A nanobody against an archaeal Brix domain protein

An arginine on a helix, with a long stem to lean against and a positive tip to pair with, is the most distinctive residue of this site. It belongs to our target, a probable Brix domain-containing ribosomal biogenesis protein from a Candidatus Bathyarchaeota archaeon. Every structure and binding effect here is a model's presumably reasonable guess, not a measurement.

Target: MTEKTVLLTTSRRPTKNMRTFCKDFSHSIPNVIRTNRGKLSLDGVAEKALELNLKKVIIVDRWKGGPGKLKFFEVTEKGLNVLPPTVYIRSVKLRRDFGNMPRGRRVKSVSIKELHGSLDVQKLGKAFSEFFEIPILSLREAANRGFDALMEIADEANCINLTFRLIPELIEVGPQLKISHLIWESAK

Starting nanobody: QVQLQESGGGLVQAGGSLRLSCAASGTTFTVYLDGWYRQAPGKQREWVAGILTNGRAAYADFVKGRFTISRDNAKNTVFLQMNSLKPEDTAVYYCNRLDLDRDRPDTPWGKGTQVTVSS

Numbering runs sequentially along each chain, without an antibody scheme. The arginine is the target's Arg140, sharing a helical stretch with Leu139, Ala143 and Asn144. Target strands supply Lys113, Glu152 and Arg165, while loops supply Gly146 to Asp148 and Ile167 to Ile171. All substitutions are in the binder, and the starting nanobody is the current lead until another design beats it.

What does V31I + L52I + A57P do to CDR1 and CDR2?

Prediction: Computed binding goes down sharply. In the lead, Val31 rests against the target's Arg140, Leu52 lies against Ala143 and Pro168, and Ala57 grazes Pro168. The model cannot place the variant reliably, so there are no new contacts to read. Altered branching or a proline's constrained backbone might disturb the fit.

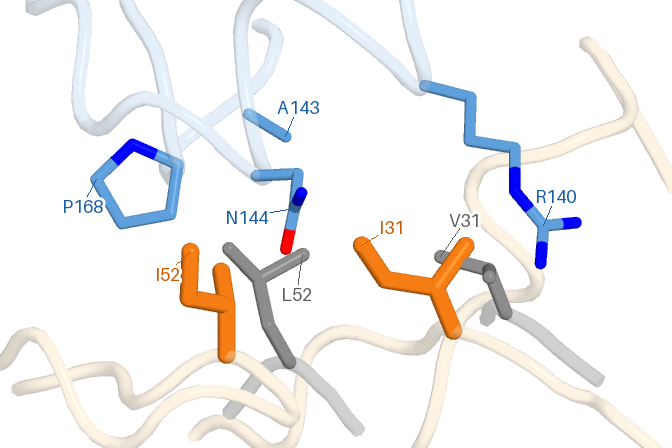
L52I and V31I near target Arg140, Ala143, Asn144 and Pro168, with old side chains gray, new ones orange and target residues blue. In every panel, a dashed line is a polar contact in that particular model; some don't hold up in repeat predictions, and the text doesn't count them.

How does A58T + L98F + L100G + D103N fare?

Prediction: It comes out far behind, with no dependable binding geometry. The binder's Ala58 ordinarily meets Pro168 and Glu169, Leu98 meets Leu170, and Leu100 covers Leu139 and Arg140. Its Asp103 forms salt bridges with the target's Lys113 and Arg165. Glycine removes a nonpolar side chain and asparagine removes a charge, both plausible costs that this design cannot separate.

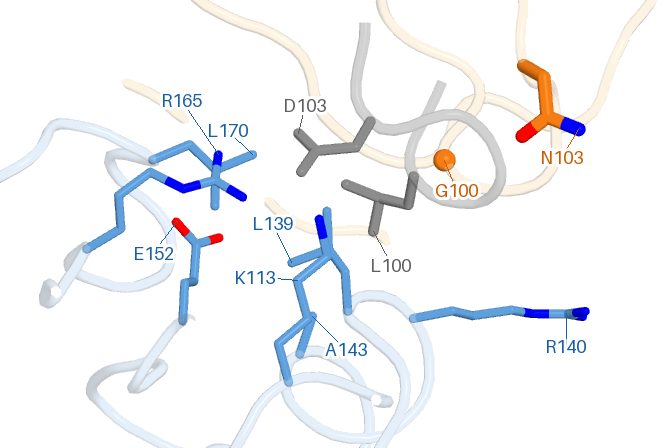
D103N and L100G laid onto the lead's pose, near target Lys113, Leu139, Arg140 and Arg165.

What about L33F + L100G?

Prediction: The pair is predicted to be very harmful. Leu33 of CDR1 normally sits against the target's Pro168 and Leu170, where a rigid ring may be too bulky. Glycine may also leave Leu139 and Arg140 uncovered. The modelled complex is too uncertain to confirm either idea.

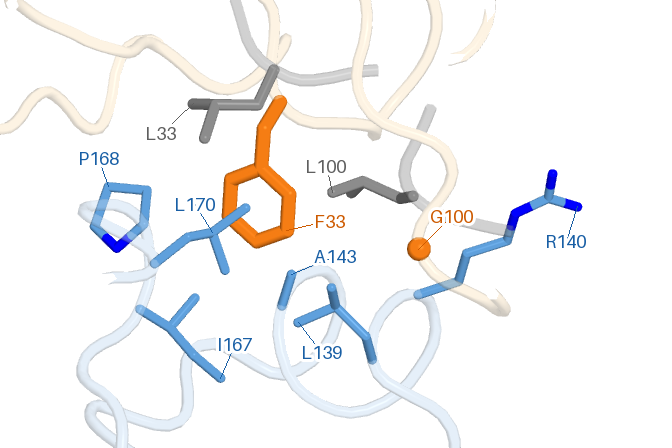
L33F and L100G near target Leu139, Arg140, Pro168 and Leu170.

Where does L33V + R56N + D101Y leave us?

Prediction: Far below the lead in computed binding, and without a trustworthy pose. The lead's Arg56 lies along the target's Gly146 and Ile167, hydrogen bonds to the backbone of Phe147 and Ile167, and pairs with Asp148. Its Asp101 pairs with Arg140. Both charges disappear while residue 33 shrinks, so no single substitution can be blamed.

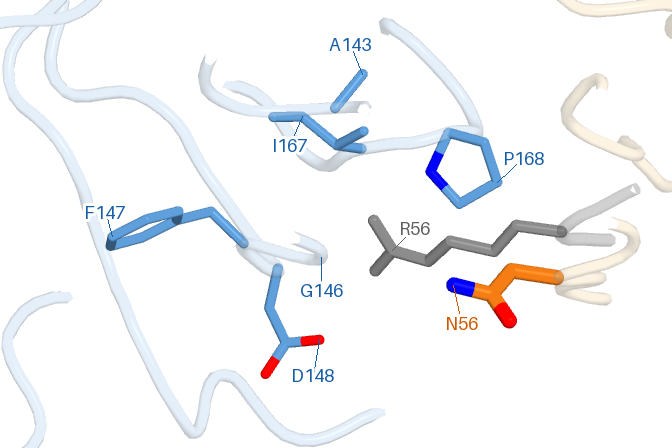
R56N near target Gly146, Phe147, Asp148 and Ile167.

What follows from V31F + L98N?

Prediction: This design is inferior by the score. Phe31 extends the valine's contact with Arg140 to the target's Leu139 and Ala143, but polar Asn98 only brushes Leu170, which the binder's Leu100 now reaches. Elsewhere, Asp103 loses its bridge to Lys113 and its contact with Leu139, though it also escapes the like charge of Glu152. Arg56 approaches the target's positive Arg105. These shifts seem to cost more than the ring adds.

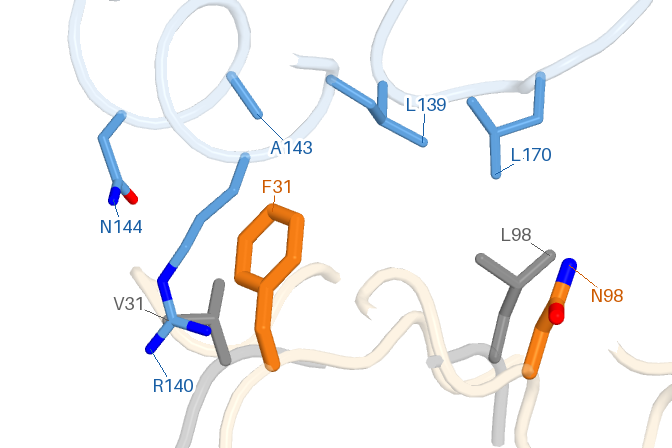
V31F and L98N near target Leu139, Arg140, Ala143 and Leu170.

What is the effect of V31K + L33Y + R56P + D103Q?

Prediction: Computed binding falls steeply, and the model finds no convincing arrangement. Lysine brings a positive charge to where Val31 touched the target's Arg140, and tyrosine adds bulk by Pro168. Proline cannot reproduce Arg56's bonds, and neutral glutamine cannot form Asp103's salt bridges. Any of these could contribute.

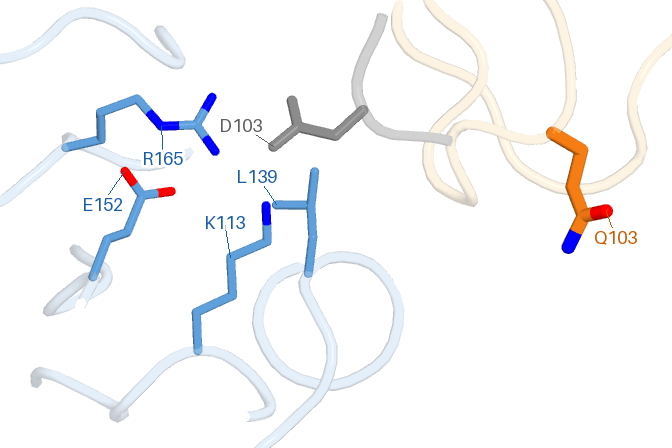
D103Q laid onto the lead's pose, near target Lys113, Leu139, Glu152 and Arg165.

How does the target receive L33A + L100I + D103L?

Prediction: The set is expected to be strongly harmful, and its placement is unresolved. Alanine has less reach toward the target's Pro168 and Leu170, and isoleucine reshapes the side chain facing Leu139 and Arg140. Leucine at 103 might preserve the aspartate's contact with Leu139, but it offers Lys113 and Arg165 no countercharge.

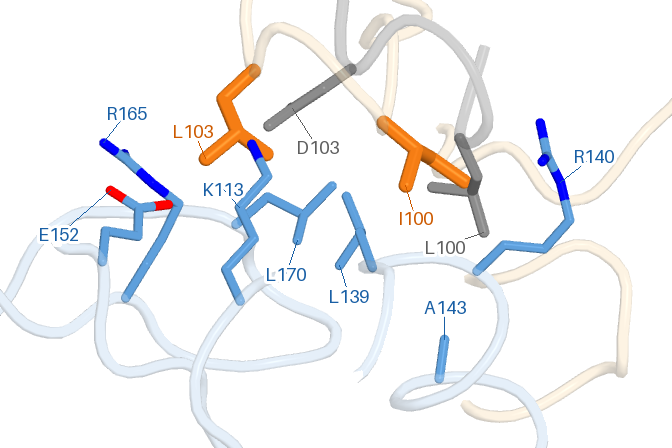
D103L and L100I near target Lys113, Leu139, Arg140 and Arg165.

What happens with A58S + L100A + D103Q?

Prediction: It trails the lead by a wide margin, again with an unreliable pose. Serine adds a hydroxyl where the binder met Pro168, alanine trims the cover over Leu139, and glutamine removes the charge facing Lys113 and Arg165. Positions 100 and 103 are recurring suspects, though neither has changed alone.

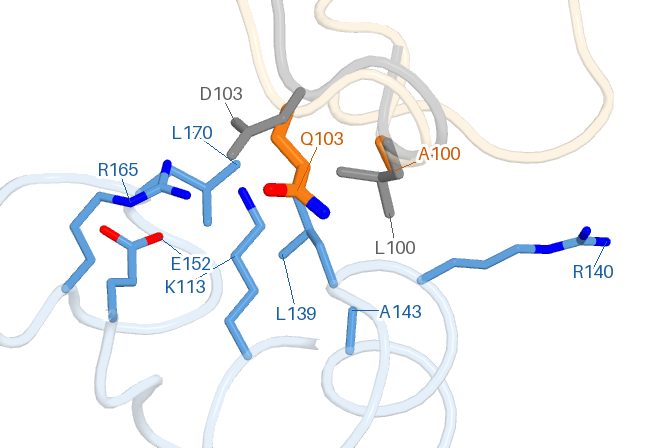
D103Q and L100A laid onto the lead's pose, near target Lys113, Leu139, Arg140 and Arg165.

What do we get from V31D + L98Y?

Prediction: Computed binding goes up, and this becomes the current lead. Asp31 keeps the valine's contact with the target's Arg140, adding a salt bridge to it and a hydrogen bond to Asn144. Tyr98 spans Leu139 and Leu170, whereas leucine reached only Leu170. An acid beside an arginine and a ring across nonpolar side chains both make chemical sense, and the credit belongs to the pair.

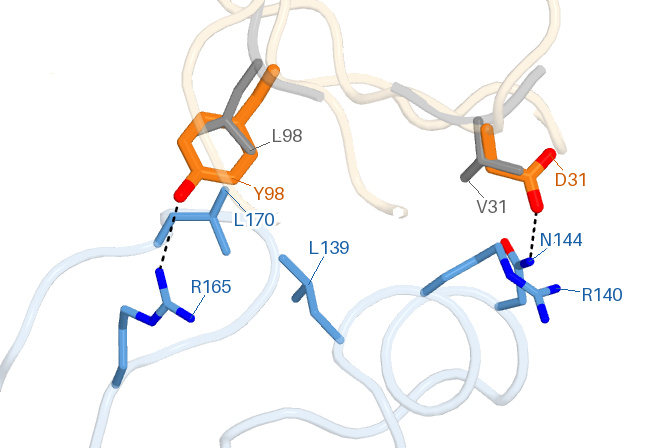
V31D and L98Y near target Leu139, Arg140, Asn144 and Leu170.

From this lead, what does D31L + A58R + Y98G + D103I do?

Prediction: It is far inferior by the score, with no clear docking position. Leucine cannot make Asp31's polar bonds, glycine deletes the Tyr98 ring, and isoleucine gives up Asp103's salt bridges. Arginine also puts a long, charged chain where little Ala58 met the target's Pro168.

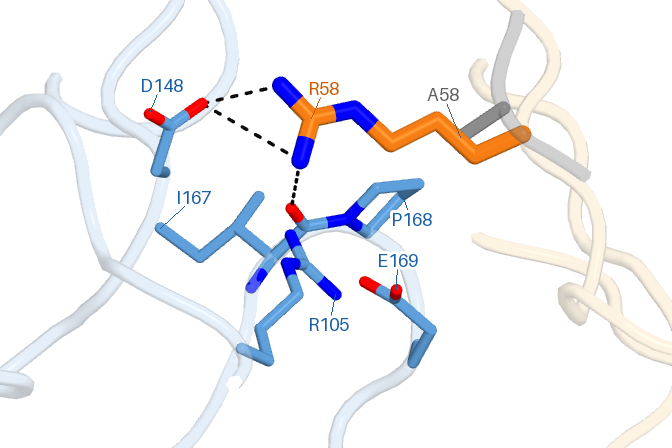
A58R near target Arg105, Asp148, Pro168 and Glu169.

How does L33I + R56T compare?

Prediction: The pair is predicted to be harmless but no improvement, so the lead stays. Ile33 keeps the contacts with the target's Pro168 and Leu170. Thr56 makes no lasting contact, giving up what Arg56 has in this lead: backbone hydrogen bonds to Ala143 and Phe147, contact with Gly146 and the Asp148 bridge. Meanwhile the binder's Trp47 gains Pro168 and Leu100 gains Ala143, perhaps compensating. Arg56 looks well connected, yet here it is dispensable.

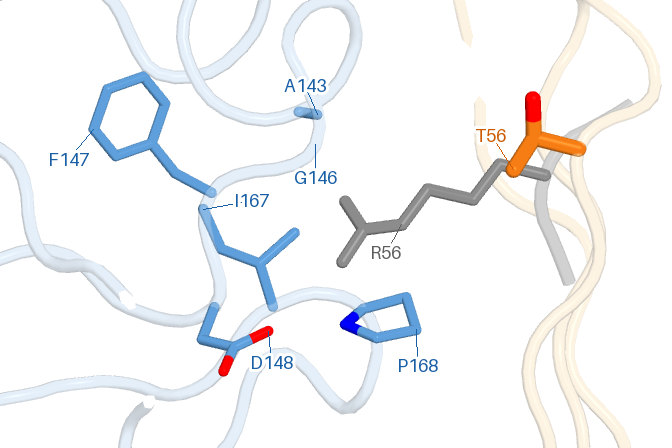
R56T near target Ala143, Gly146, Phe147 and Asp148.

What should we expect of N54S + R56G + D103N?

Prediction: Computed binding drops a long way, and the pose becomes uncertain. The binder's Asn54 only skims Asn144, and Arg56 has just proved replaceable in one setting. Suspicion therefore falls on D103N, which keeps the shape but removes the charge facing the target's Lys113 and Arg165. Glycine could also loosen CDR2, however.

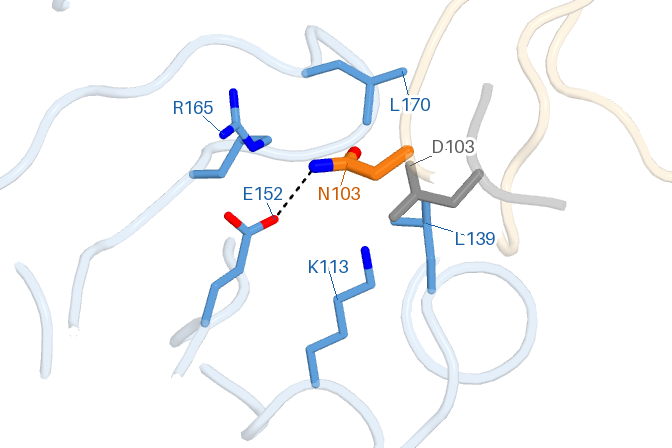
D103N near target Lys113, Leu139, Glu152 and Arg165.

What comes of A58L + L100W?

Prediction: This design finishes far behind, without a credible placement. Both side chains grow, one where Ala58 meets the target's Pro168 and the other where Leu100 meets Leu139 and Arg140. Crowding is possible, but designs with smaller residues at 100 also fare badly, so leucine's particular shape may matter.

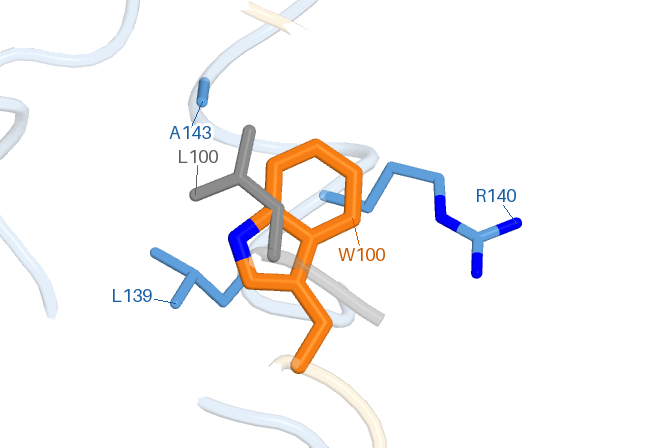
L100W near target Leu139, Arg140 and Ala143.

How about L33V + T53N + D106A?

Prediction: It comes out ahead and becomes the current lead. Val33 holds the same target residues as leucine, Pro168 and Leu170, while positions 53 and 106 make no sustained contact before or after. The contacts do not explain the gain. L33V also appeared in a design that fell far behind, a reminder that its company matters.

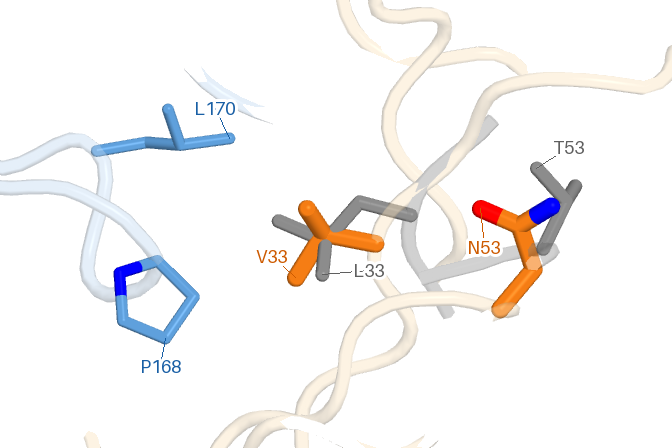
L33V and T53N with target Pro168 and Leu170.

What does F29L + N54T + D101E + T107G bring to this lead?

Prediction: The set is predicted to be helpful and is carried forward. Binder positions 29 and 107 have no persistent target contact either way, and Thr54 just reaches Asn144. Glu101 merely grazes the target's Arg140, with which Asp101 formed a salt bridge. The contacts leave this gain unexplained too, though that bridge appears unnecessary here.

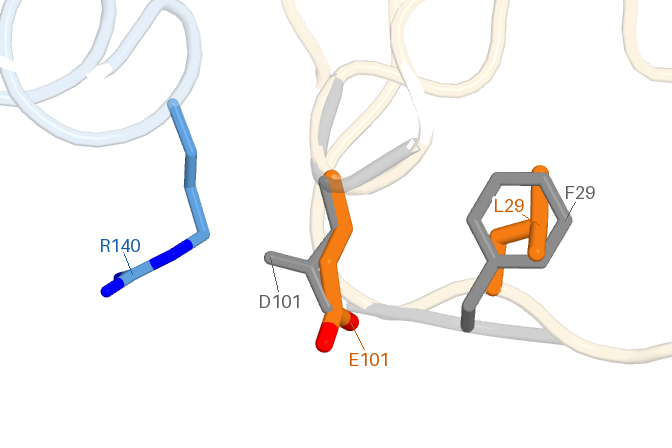
D101E and F29L with target Arg140.

This design is the overall best, far ahead of the start in predicted binding and with a confidently modelled interface. It carries F29L + V31D + L33V + T53N + N54T + L98Y + D101E + D106A + T107G.

Final nanobody: QVQLQESGGGLVQAGGSLRLSCAASGTTLTDYVDGWYRQAPGKQREWVAGILNTGRAAYADFVKGRFTISRDNAKNTVFLQMNSLKPEDTAVYYCNRYDLERDRPAGPWGKGTQVTVSS

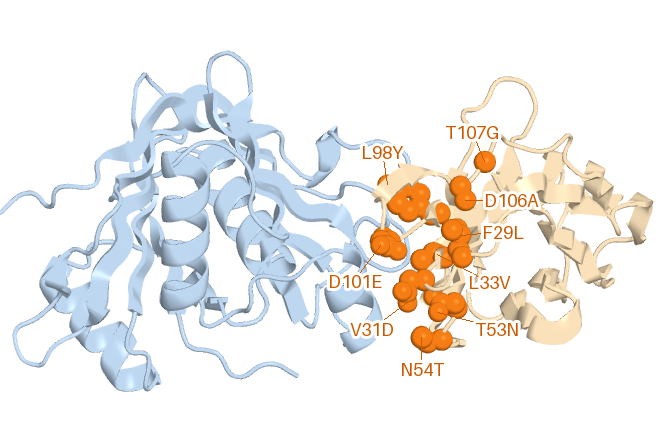
The whole final complex, with the target pale blue, the binder pale orange and side chains that differ from the start as orange spheres.

So what does this target want? The predictions favor an aspartate at binder position 103, facing Lys113 and Arg165 despite nearby Glu152, and a leucine at 100, against Leu139 and Arg140. Every design changing either falls far behind, although always with other substitutions present. They also favor Asp31 together with Tyr98. In the final model, Asp31 lies against Arg140 without the earlier salt bridge and hydrogen bonds to Asn144, while Tyr98 covers Leu170 and hydrogen bonds to Arg165.

Around the target's Pro168, the predictions favor aliphatic side chains: valine, leucine or isoleucine at 33, leucine at 52 and alanine at 58. The framework's Trp47 rests on Glu169 and Ile171, and its Asp61 on Pro102, neither tested by substitution. Arg56 pairs with Asp148 but appears negotiable. On this computed evidence, avoid neutralizing 103, reshaping 100, enlarging 58, placing a ring at 33 or stripping bulk from 98.